# Fitting a Minibinder to a Helical Surface on a CBS-Domain Protein

How does a small protein grip a surface where oily side chains lie among charged ones? Covering nonpolar atoms releases water and is usually favorable, while burying a charge without a partner is costly. A largely helical site on the putative signal transduction protein with CBS domains from Natronococcus poses this problem to a minibinder of 63 residues.

The target sequence: MSYPIRVADVMSAPVVTAAPNETVADAAGILLEEDINSVVIVEADEVDEVHKVVGIATGTDLIRALDRSESPREKLLADVMSAPVATTDPAAELKDALETMHDHGVARLVVVEDDRLVGLVSTDDVIRYAPQVFHRRTLATGYESRPQYRARQETEYEHADWTFECSTVSADGLSVGDRAEFSKTISEADVRSFATASGDTNRLHLDERYAGETRFGRRIVHGTLVSGLISAALARLPGVTIYVSQDLAFLAPLDLGERVTAVCEIVGEIGDRKFELTTDVLDSDGERVLEGEATVLVDDEPETATVEVEAIA

The starting binder: RDLRERLMRFKERVREHFPDEEVLEFFIILVRVLKRQNDSEEFEEILKFFERVKEKRKKRKKR

The predicted pose of the binder on its target:
């Protein structure tokens, strides 16, 4: 069964707020300083110190204020904000939150738990995680297999524990929709070797007693070691793969000894031989522990890569 | 702008792969939200495309 995506999984927190008696100029400054597109308007109750959400002001709201008056910068947020505010809760399913946005004609919801502001979720947040929704369902519901490339499987550097699968859309090379998966177990030996190779000797990864006293309660794998499986998957694509860039988000800790799978899918072709991919790593239960996007260059394989194939014919 | 590009890339993936109905419904509602906020011909075309794919899935199931 696939795991539903909750509002809490994608929402922005903590939320930047302002008071209704602050000005359009104040809000514009906040949006620029914090590099955000909206601010939630709250009133403080001086008796109980409870902050009640009373509105939201977006960049669009501020632009409209500029269009309407002699002194638009000095107008109060109470006069330009959107109210009443549409809300959701952090446990809500993301699809249901989208339906609430649709029904209220809004692009974002204030996230409230027990009458307290806990977050903000927007269509921008949702679309940022849209590739993960596609990947999760495709993996869970059966993606049709395509012929796999057989290059590089039995080099002197491979281990029997490792598995690799590649699905291609076209026989003519890499294209949008091509997918690569690489799996291995991350052992204690791997963690020790990575600590030595990288210099990351944080006791959280190496010292069971120390790690037992942390919020994790046990040793966990280096996040950067886990991301190395993305590189392993990309390296096994047909051609010579060269990393250009990689964005990563670390979503959950991983235990030593767990089997993990990197899943990479081509989602864009940016130019000659340059591809954009989604890059995820899943734990043994299929839950995402790492997500991201990469850009790679793919050069033609050298002639040595094809010599053994000719000998077999 | 970035949003539109992401949706167009996803549209092409859907053309080549038939995602399940739940995934299609998720993206249909997302595009409806976006269209209500900024009613562009591009969002309308994307919505019509996803709905056509959904209709094709229904016809395949009838067999």
């Amino acid at each position: 069964m696939s795991y539903p995506i909750r509002v809490a999984d994608v929402m922005s927190a903590p939320v930047v707020t302002a008071a209704p008696n602050e000005t359009v100029a104040d809000a514009a400054g906040i949006l620029l300083e914090e590099d955000i597109n909206s601010v939630v308007i709250v009133e403080a109750d001086e008796v109980d110190e409870v902050h009640k959400v009373v509105g939201i002001a977006t960049g669009t709201d501020l632009i409209r204020a500029l269009d309407r008056s002699e002194s638009p910068r000095e107008k109060l947020l109470a006069d330009v904000m959107s109210a009443p505010v549409a809300t959701t809760d952090p446990a809500a399913e993301l699809k249901d939150a989208l339906e609430t946005m649709h029904d209220h004609g809004v692009a974002r919801l204030v996230v409230v738990e027990d009458d307290r502001l806990v977050g903000l979720v927007s269509t921008d947040d949702v679309i940022r995680y849209a590739p993960q929704v596609f990947h999760r369902r495709t993996l869970a519901t059966g993606y049709e297999s395509r012929p796999q490339y057989r290059a590089r499987q039995e080099t002197e550097y491979e281990h029997a524990d490792w598995t690799f699968e590649c699905s291609t859309v076209s026989a003519d090379g890499l294209s949008v929709g091509d997918r690569a998966e690489f799996s291995k177990t991350i052992s204690e030996a791997d963690v020790r070797s990575f600590a030595t190779a990288s210099g990351d000797t944080n006791r959280l990864h190496l010292d069971e007693r120390y790690a037992g006293e942390t919020r994790f309660g046990r040793r966990i794998v280096h996040g950067t070691l886990v991301s190395g499986l993305i590189s392993a998957a990309l390296a096994r694509l047909p051609g010579v793969t060269i990393y250009v860039s990689q964005d990563l988000a670390f979503l959950a800790p991983l235990d030593l000894g767990e089997r993990v799978t990197a899943v990479c899918e081509i989602v864009g072709e940016i130019g000659d031989r340059k591809f954009e991919l989604t890059t995820d790593v899943l734990d043994s239960d299929g839950e995402r522990v790492l997500e991201g996007e990469a850009t790679v260059l793919v050069d033609d394989e050298p002639e040595t890569a094809t010599v053994e194939v000719e000998a077999i014919a | 702008r970035d949003l539109r590009e992401r949706l167009m890339r996803f549209k092409e993936r859907v053309r080549e792969h038939f995602p399940d109905e739940e995934v299609l419904e998720f993206f249909i509602i997302l595009v409806r939200v976006l269209k209500r906020q900024n009613d562009s011909e591009e969002f309308e075309e994307i919505l019509k495309f996803f709905e056509r794919v959904k209709e094709k899935r229904k016809k395949r199931k009838k067999r």

All structures here are models, and their effects on binding are estimates that no experiment has tested. Every substitution is in the binder, and each variant is built from the best design so far and compared with it.

## The binder's connecting loop and its flanking helices

What follows from P to Q at position 19, in the loop after the first helix? The starting design has no reliable placement on the target, so the proline has no known partners. The result is a predicted gain, and Q19 is kept. The glutamine makes no lasting contact with the target, so contacts do not explain the gain. Removing proline's backbone restraint may let the helices settle differently.

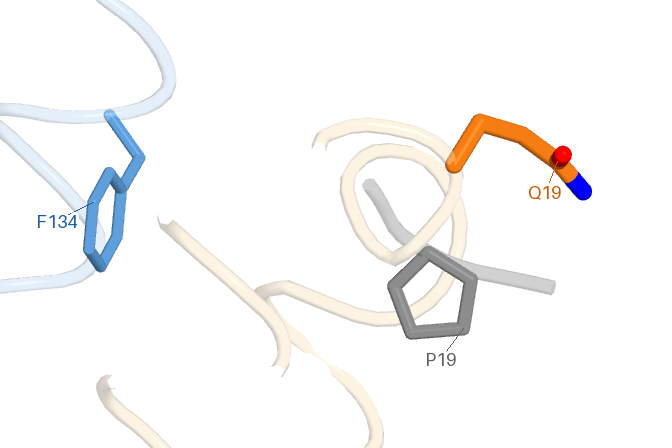
P to Q at position 19 is shown with target F134, with the old side chain gray, the new one orange and the target blue. Here and below, any dashes link polar atoms that lie close in one sampled model; the description keeps to bonds found in a majority of the models.

How does L to I at position 30 compare? This leucine, in the second helix, rests against target L98, T123 and V126. The predicted loss is large, and leucine stays. The variant no longer docks convincingly. Isoleucine is the same size but branches nearer the backbone, which suggests that this patch selects for shape as well as oiliness.

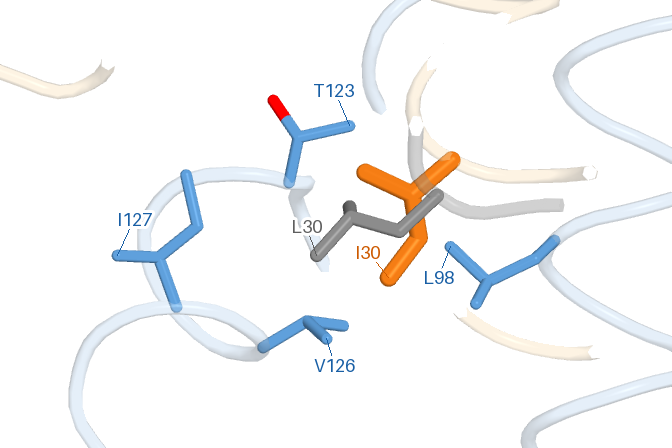
L to I at position 30 appears with target L98, T123, V126 and I127.

What about F to M at position 10, where a ring on the first helix meets target I127 and P131? The variant underperforms in silico and is set aside. Methionine touches target A130, P131 and F134, while binder R6 loses its salt bridge to target D124 and binder R13 trades target P131 and D285 for F134. The rigid ring may hold this helix in place better than a flexible chain does.

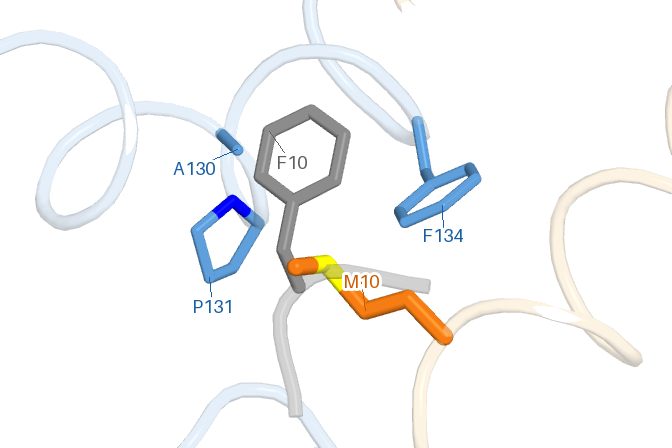
F to M at position 10 is drawn with target A130, P131 and F134.

What happens with H to Y at position 17 and F to Y at position 49? The histidine, late in the first helix, lies against target F134 and T138 and hydrogen-bonds to H135 and T138. The phenylalanine, in the third helix, has no regular target partner. The pair is predicted to improve binding, and both carry forward. Binder Y17 rests on target F134 and H135 and keeps the hydrogen bond to H135, while Y49 stays off the interface. A larger ring may suit these aromatic neighbors, but neither substitution is tested alone.

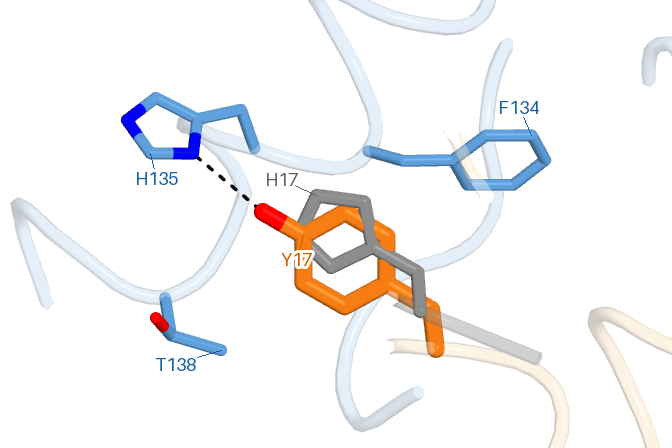
H to Y at position 17 appears with target F134, H135 and T138.

## The second helix near target H102 and T123

What does V to H at position 33 do? The valine sits among target L98, M101, H102 and T123. This brings a large predicted loss, so valine remains. No dependable complex emerges, plausibly because a bulkier, polar ring fits poorly in a space occupied by a small nonpolar group.

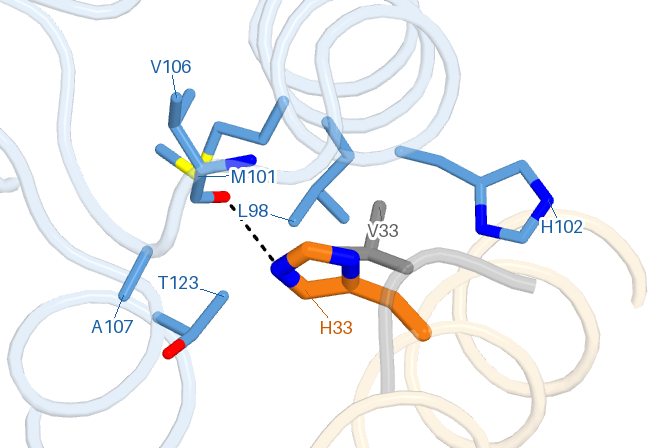
V to H at position 33 is shown with target L98, M101, H102 and T123.

And L to R at position 30, together with Q to R at position 37? The leucine covers target L98, T123 and V126, while the glutamine hydrogen-bonds to the backbone of target G105 and touches V106 and A107. The variant underperforms badly in silico and is dropped. Its position on the target becomes uncertain. Burying a charge at position 30 is a likely cost, though the other arginine may contribute.

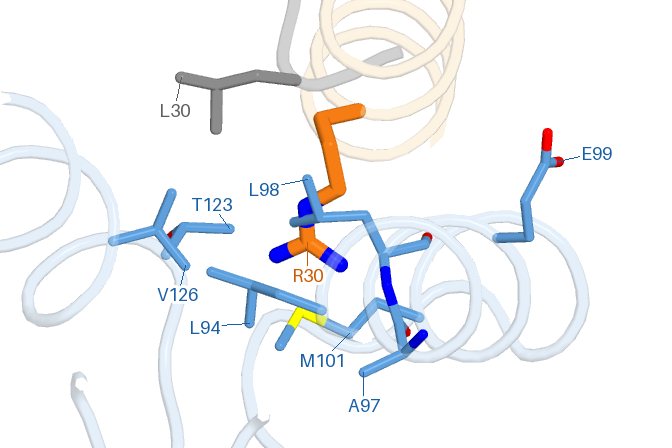
L to R at position 30 appears among target residues including L98, T123 and V126.

## The first helix and its neighbors across the interface

How does R to H at position 6 fare? The arginine forms a salt bridge with target D124 but also lies near the like charge of target R128. The substitution is predicted to impair binding severely, and arginine is retained. The model finds no clear binding arrangement. Histidine, shorter and mostly neutral, probably cannot reach and pair with an acidic partner as arginine can.

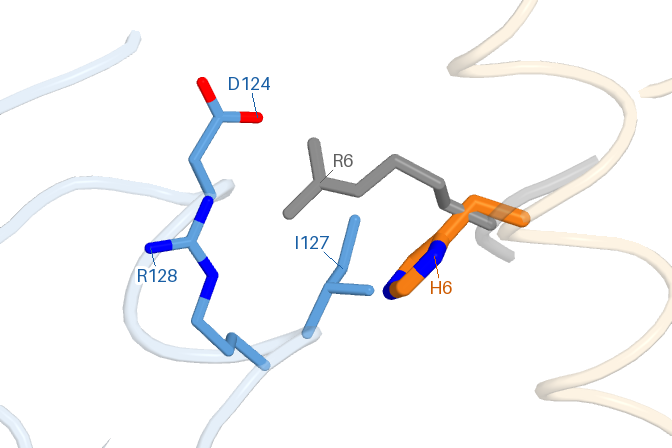
R to H at position 6 is drawn with target D124, I127 and R128.

What comes of combining R to Y at position 13, E to L at position 25 and L to I at position 30? The arginine hydrogen-bonds to the backbone of target R128 and S284 and leans on P131 and D285. The glutamate grazes target K95, and the leucine meets target L98, T123 and V126. A large predicted loss follows, and none is kept. The variant cannot be placed reliably. Isoleucine at position 30 has that effect alone in an earlier variant, so little can be inferred about the other two.

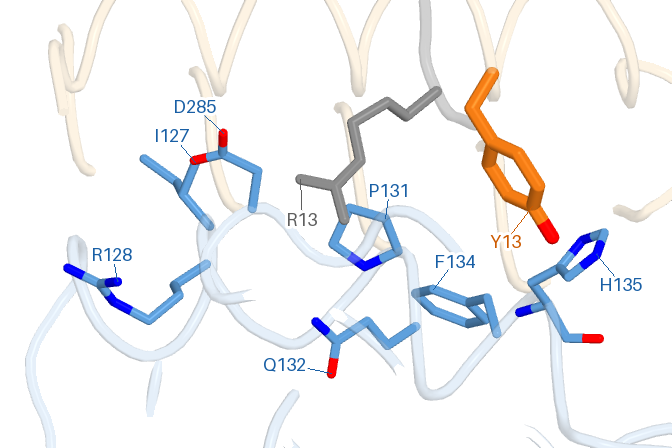
R to Y at position 13 appears among target residues including R128, P131 and D285.

What is the effect of V to A at position 14, where valine touches target P131 and F134? The variant underperforms by a wide margin in silico, so valine stays. With alanine, the binder has no well-defined seat. The two missing methyl groups may leave a gap against the target or within the binder itself.

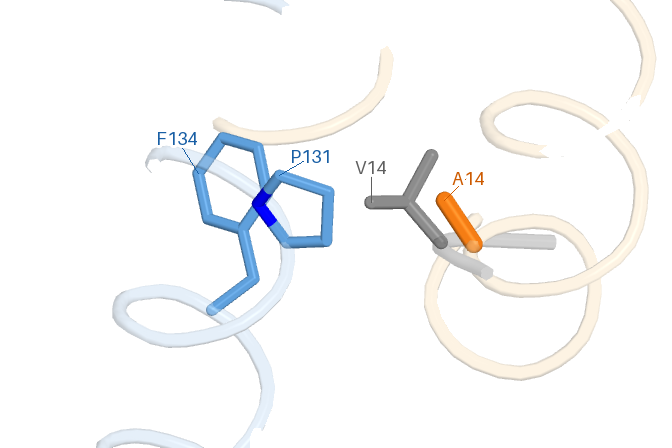
V to A at position 14 is shown with target P131 and F134.

How about F to M at position 10, F to I at position 26 and I to S at position 29? Binder F10 touches target I127 and P131, and binder I29 touches target L98 and E99. Binder F26 spreads across target L94, K95, L98, V126, A130 and F134. The outcome is a predicted loss, and the set is discarded. The binder shifts, leaving M10 without a steady partner and S29 with only target L98. Its I26 meets target I5, L94, K95 and F134. Smaller side chains probably cover the nonpolar surface less fully, though their individual shares are unknown.

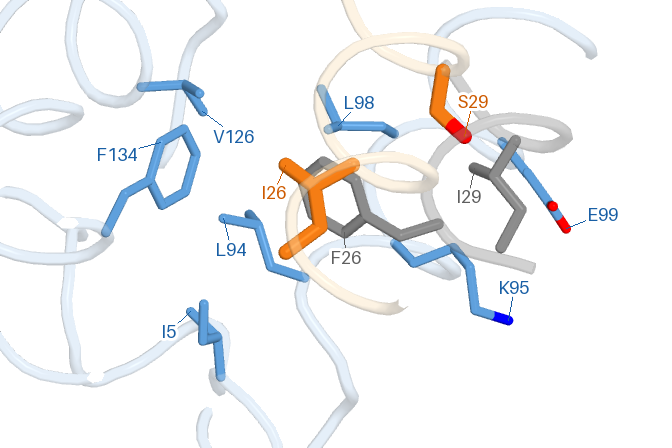
F to I at position 26 and I to S at position 29 appear with target residues including L94, K95, L98 and F134.

Where do F to L at position 10 and R to K at position 13 lead? The ring contacts target I127 and P131, and the arginine engages target P131, D285 and the backbone of R128 and S284. Together they are predicted to impair binding greatly, and neither is adopted. No trustworthy complex remains to inspect. Preserving oiliness and charge is apparently insufficient here, and the earlier methionine variant makes the lost ring a reasonable suspect.

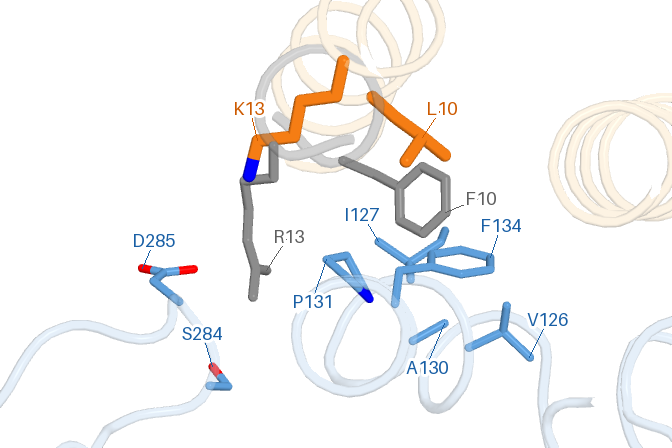
F to L at position 10 and R to K at position 13 are drawn with target residues including I127, P131, S284 and D285.

## The edges of the interface

What does E to Y at position 22 bring? This glutamate, early in the second helix, only brushes target M1. The variant outperforms the best design so far in silico and replaces it. Tyrosine lies against target P4, K95 and F134. Elsewhere, binder R32 gains contact with target H102, and binder R36 loses a hydrogen bond to the backbone of target D103. The ring likely extends the buried surface, while its hydroxyl can tolerate water at the rim.

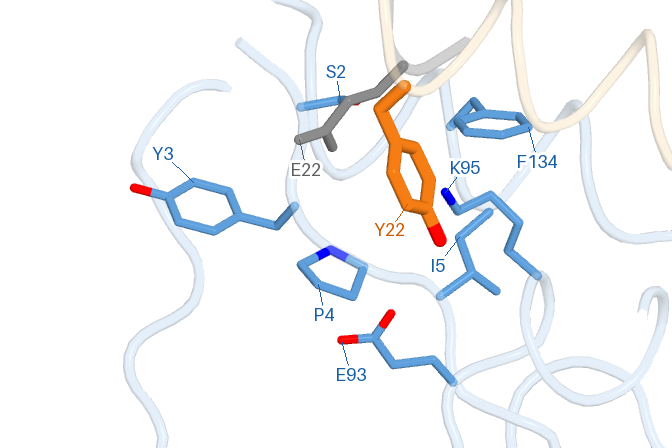
E to Y at position 22 appears among target residues including P4, K95 and F134.

What results from R to S at position 1, R to L at position 13 and R to K at position 32? Binder R1 has no steady target partner, R13 now touches target P131 and forms a salt bridge with target D285, and R32 rests on target H102. The combination gives a predicted gain, and all three carry forward. Binder S1 stays free, while L13 and K32 only skim target P131 and H102, respectively. Binder L3 gains contact with target D124 and R128, and binder R6 leaves its salt bridge with D124 and lies against R128. Binder F10 loses target I127, and binder V14 loses target P131. The first helix may sit better overall, but these mixed changes offer no clear explanation and single out no substitution.

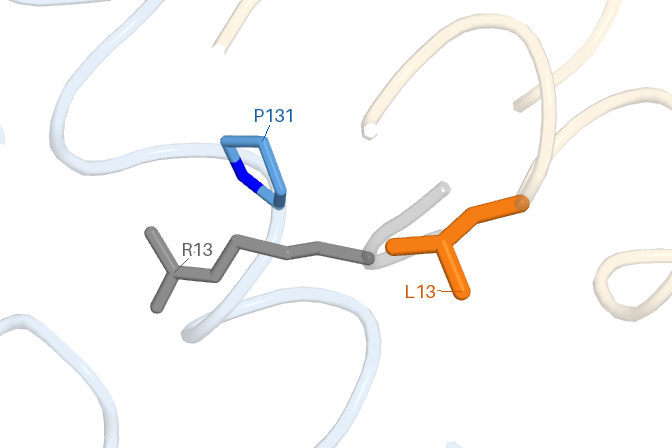
R to L at position 13 is shown with target P131.

## The surface around target T123 and I127

How does V to Q at position 33 turn out, with valine now against target M101, H102 and T123? It is predicted to impair binding and is not kept. Glutamine still touches target M101 and H102, and it adds hydrogen bonds to T123 and the backbone of H102 and V106. However, binder L30 loses target T123, and binder Q37 loses its bond to target G105. The new bonds may not repay the cost of stripping water from the amide and disturbing its neighbors.

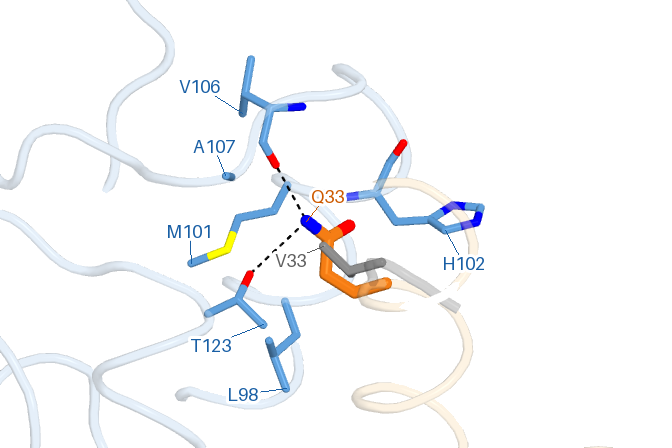
V to Q at position 33 appears with target M101, H102, V106 and T123.

What about L to A at position 7 with K to R at position 11? The leucine contacts target I127, and the lysine has no consistent partner. The predicted loss is large, and both are left behind. Neither new residue holds a target contact, and the binder moves, its L3 leaving target D124 and R128 as its D20 pairs with target R137. Loss of the leucine's bulk is the likelier cause, though it is not isolated.

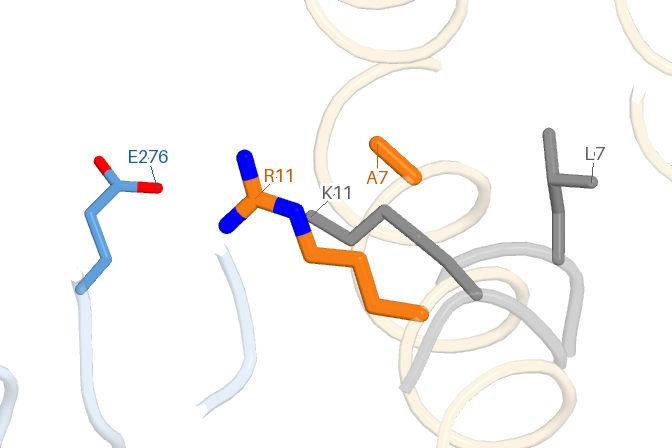
L to A at position 7 and K to R at position 11 are drawn with target E276.

And V to F at position 33, again beside target M101, H102 and T123? The variant underperforms sharply in silico, and valine stays. It has no credible docked arrangement. Since histidine, glutamine and the nonpolar phenylalanine all fall short, limited room seems a better common explanation than polarity.

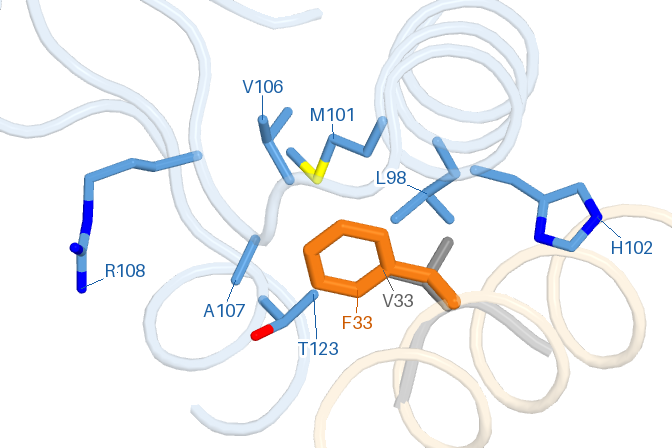
V to F at position 33 is shown among target residues including M101, H102 and T123.

## The whole interface

The best design overall carries Q19, Y17, Y49, Y22, S1, L13 and K32. It represents a large predicted gain over the start, and its interface is modeled with confidence.

Its sequence: SDLRERLMRFKELVREYFQDEYVLEFFIILVKVLKRQNDSEEFEEILKYFERVKEKRKKRKKR

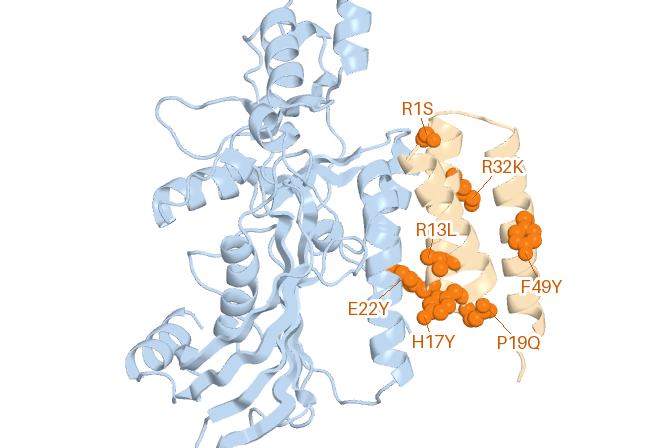
The final complex shows the target in pale blue and the binder in pale orange, with side chains that differ from the start as orange spheres.

So what does this target want from a binder? The predictions favor two helices with a closely fitted nonpolar face. On the binder's second helix, a broad ring at position 26, isoleucine at 29, leucine at 30 and 34, and a small valine at 33 cover the target from L94 to H102 and from T123 to F134. On the first, leucines at 3 and 7 meet target I127, and a ring at 10 meets target P131 and F134. Valine is preferred to alanine at 14. Aromatic residues at 17, 18 and 22 gather around target F134 and H135, with tyrosine at 22 supported by a single substitution.

Polar contacts border this face in the final model. Binder D2 pairs with target R128, binder R6 with target D285 and binder E25 with target K95, while binder R36 and Q37 hydrogen-bond to the target backbone. Position 13 does not appear to need a charge.

The predictions disfavor proline at 19, histidine at 6, larger side chains at 33, altered branching or a charge at 30, and trimming the nonpolar face. Here they reward fit more than added hydrogen bonds or chemical resemblance to the residue replaced.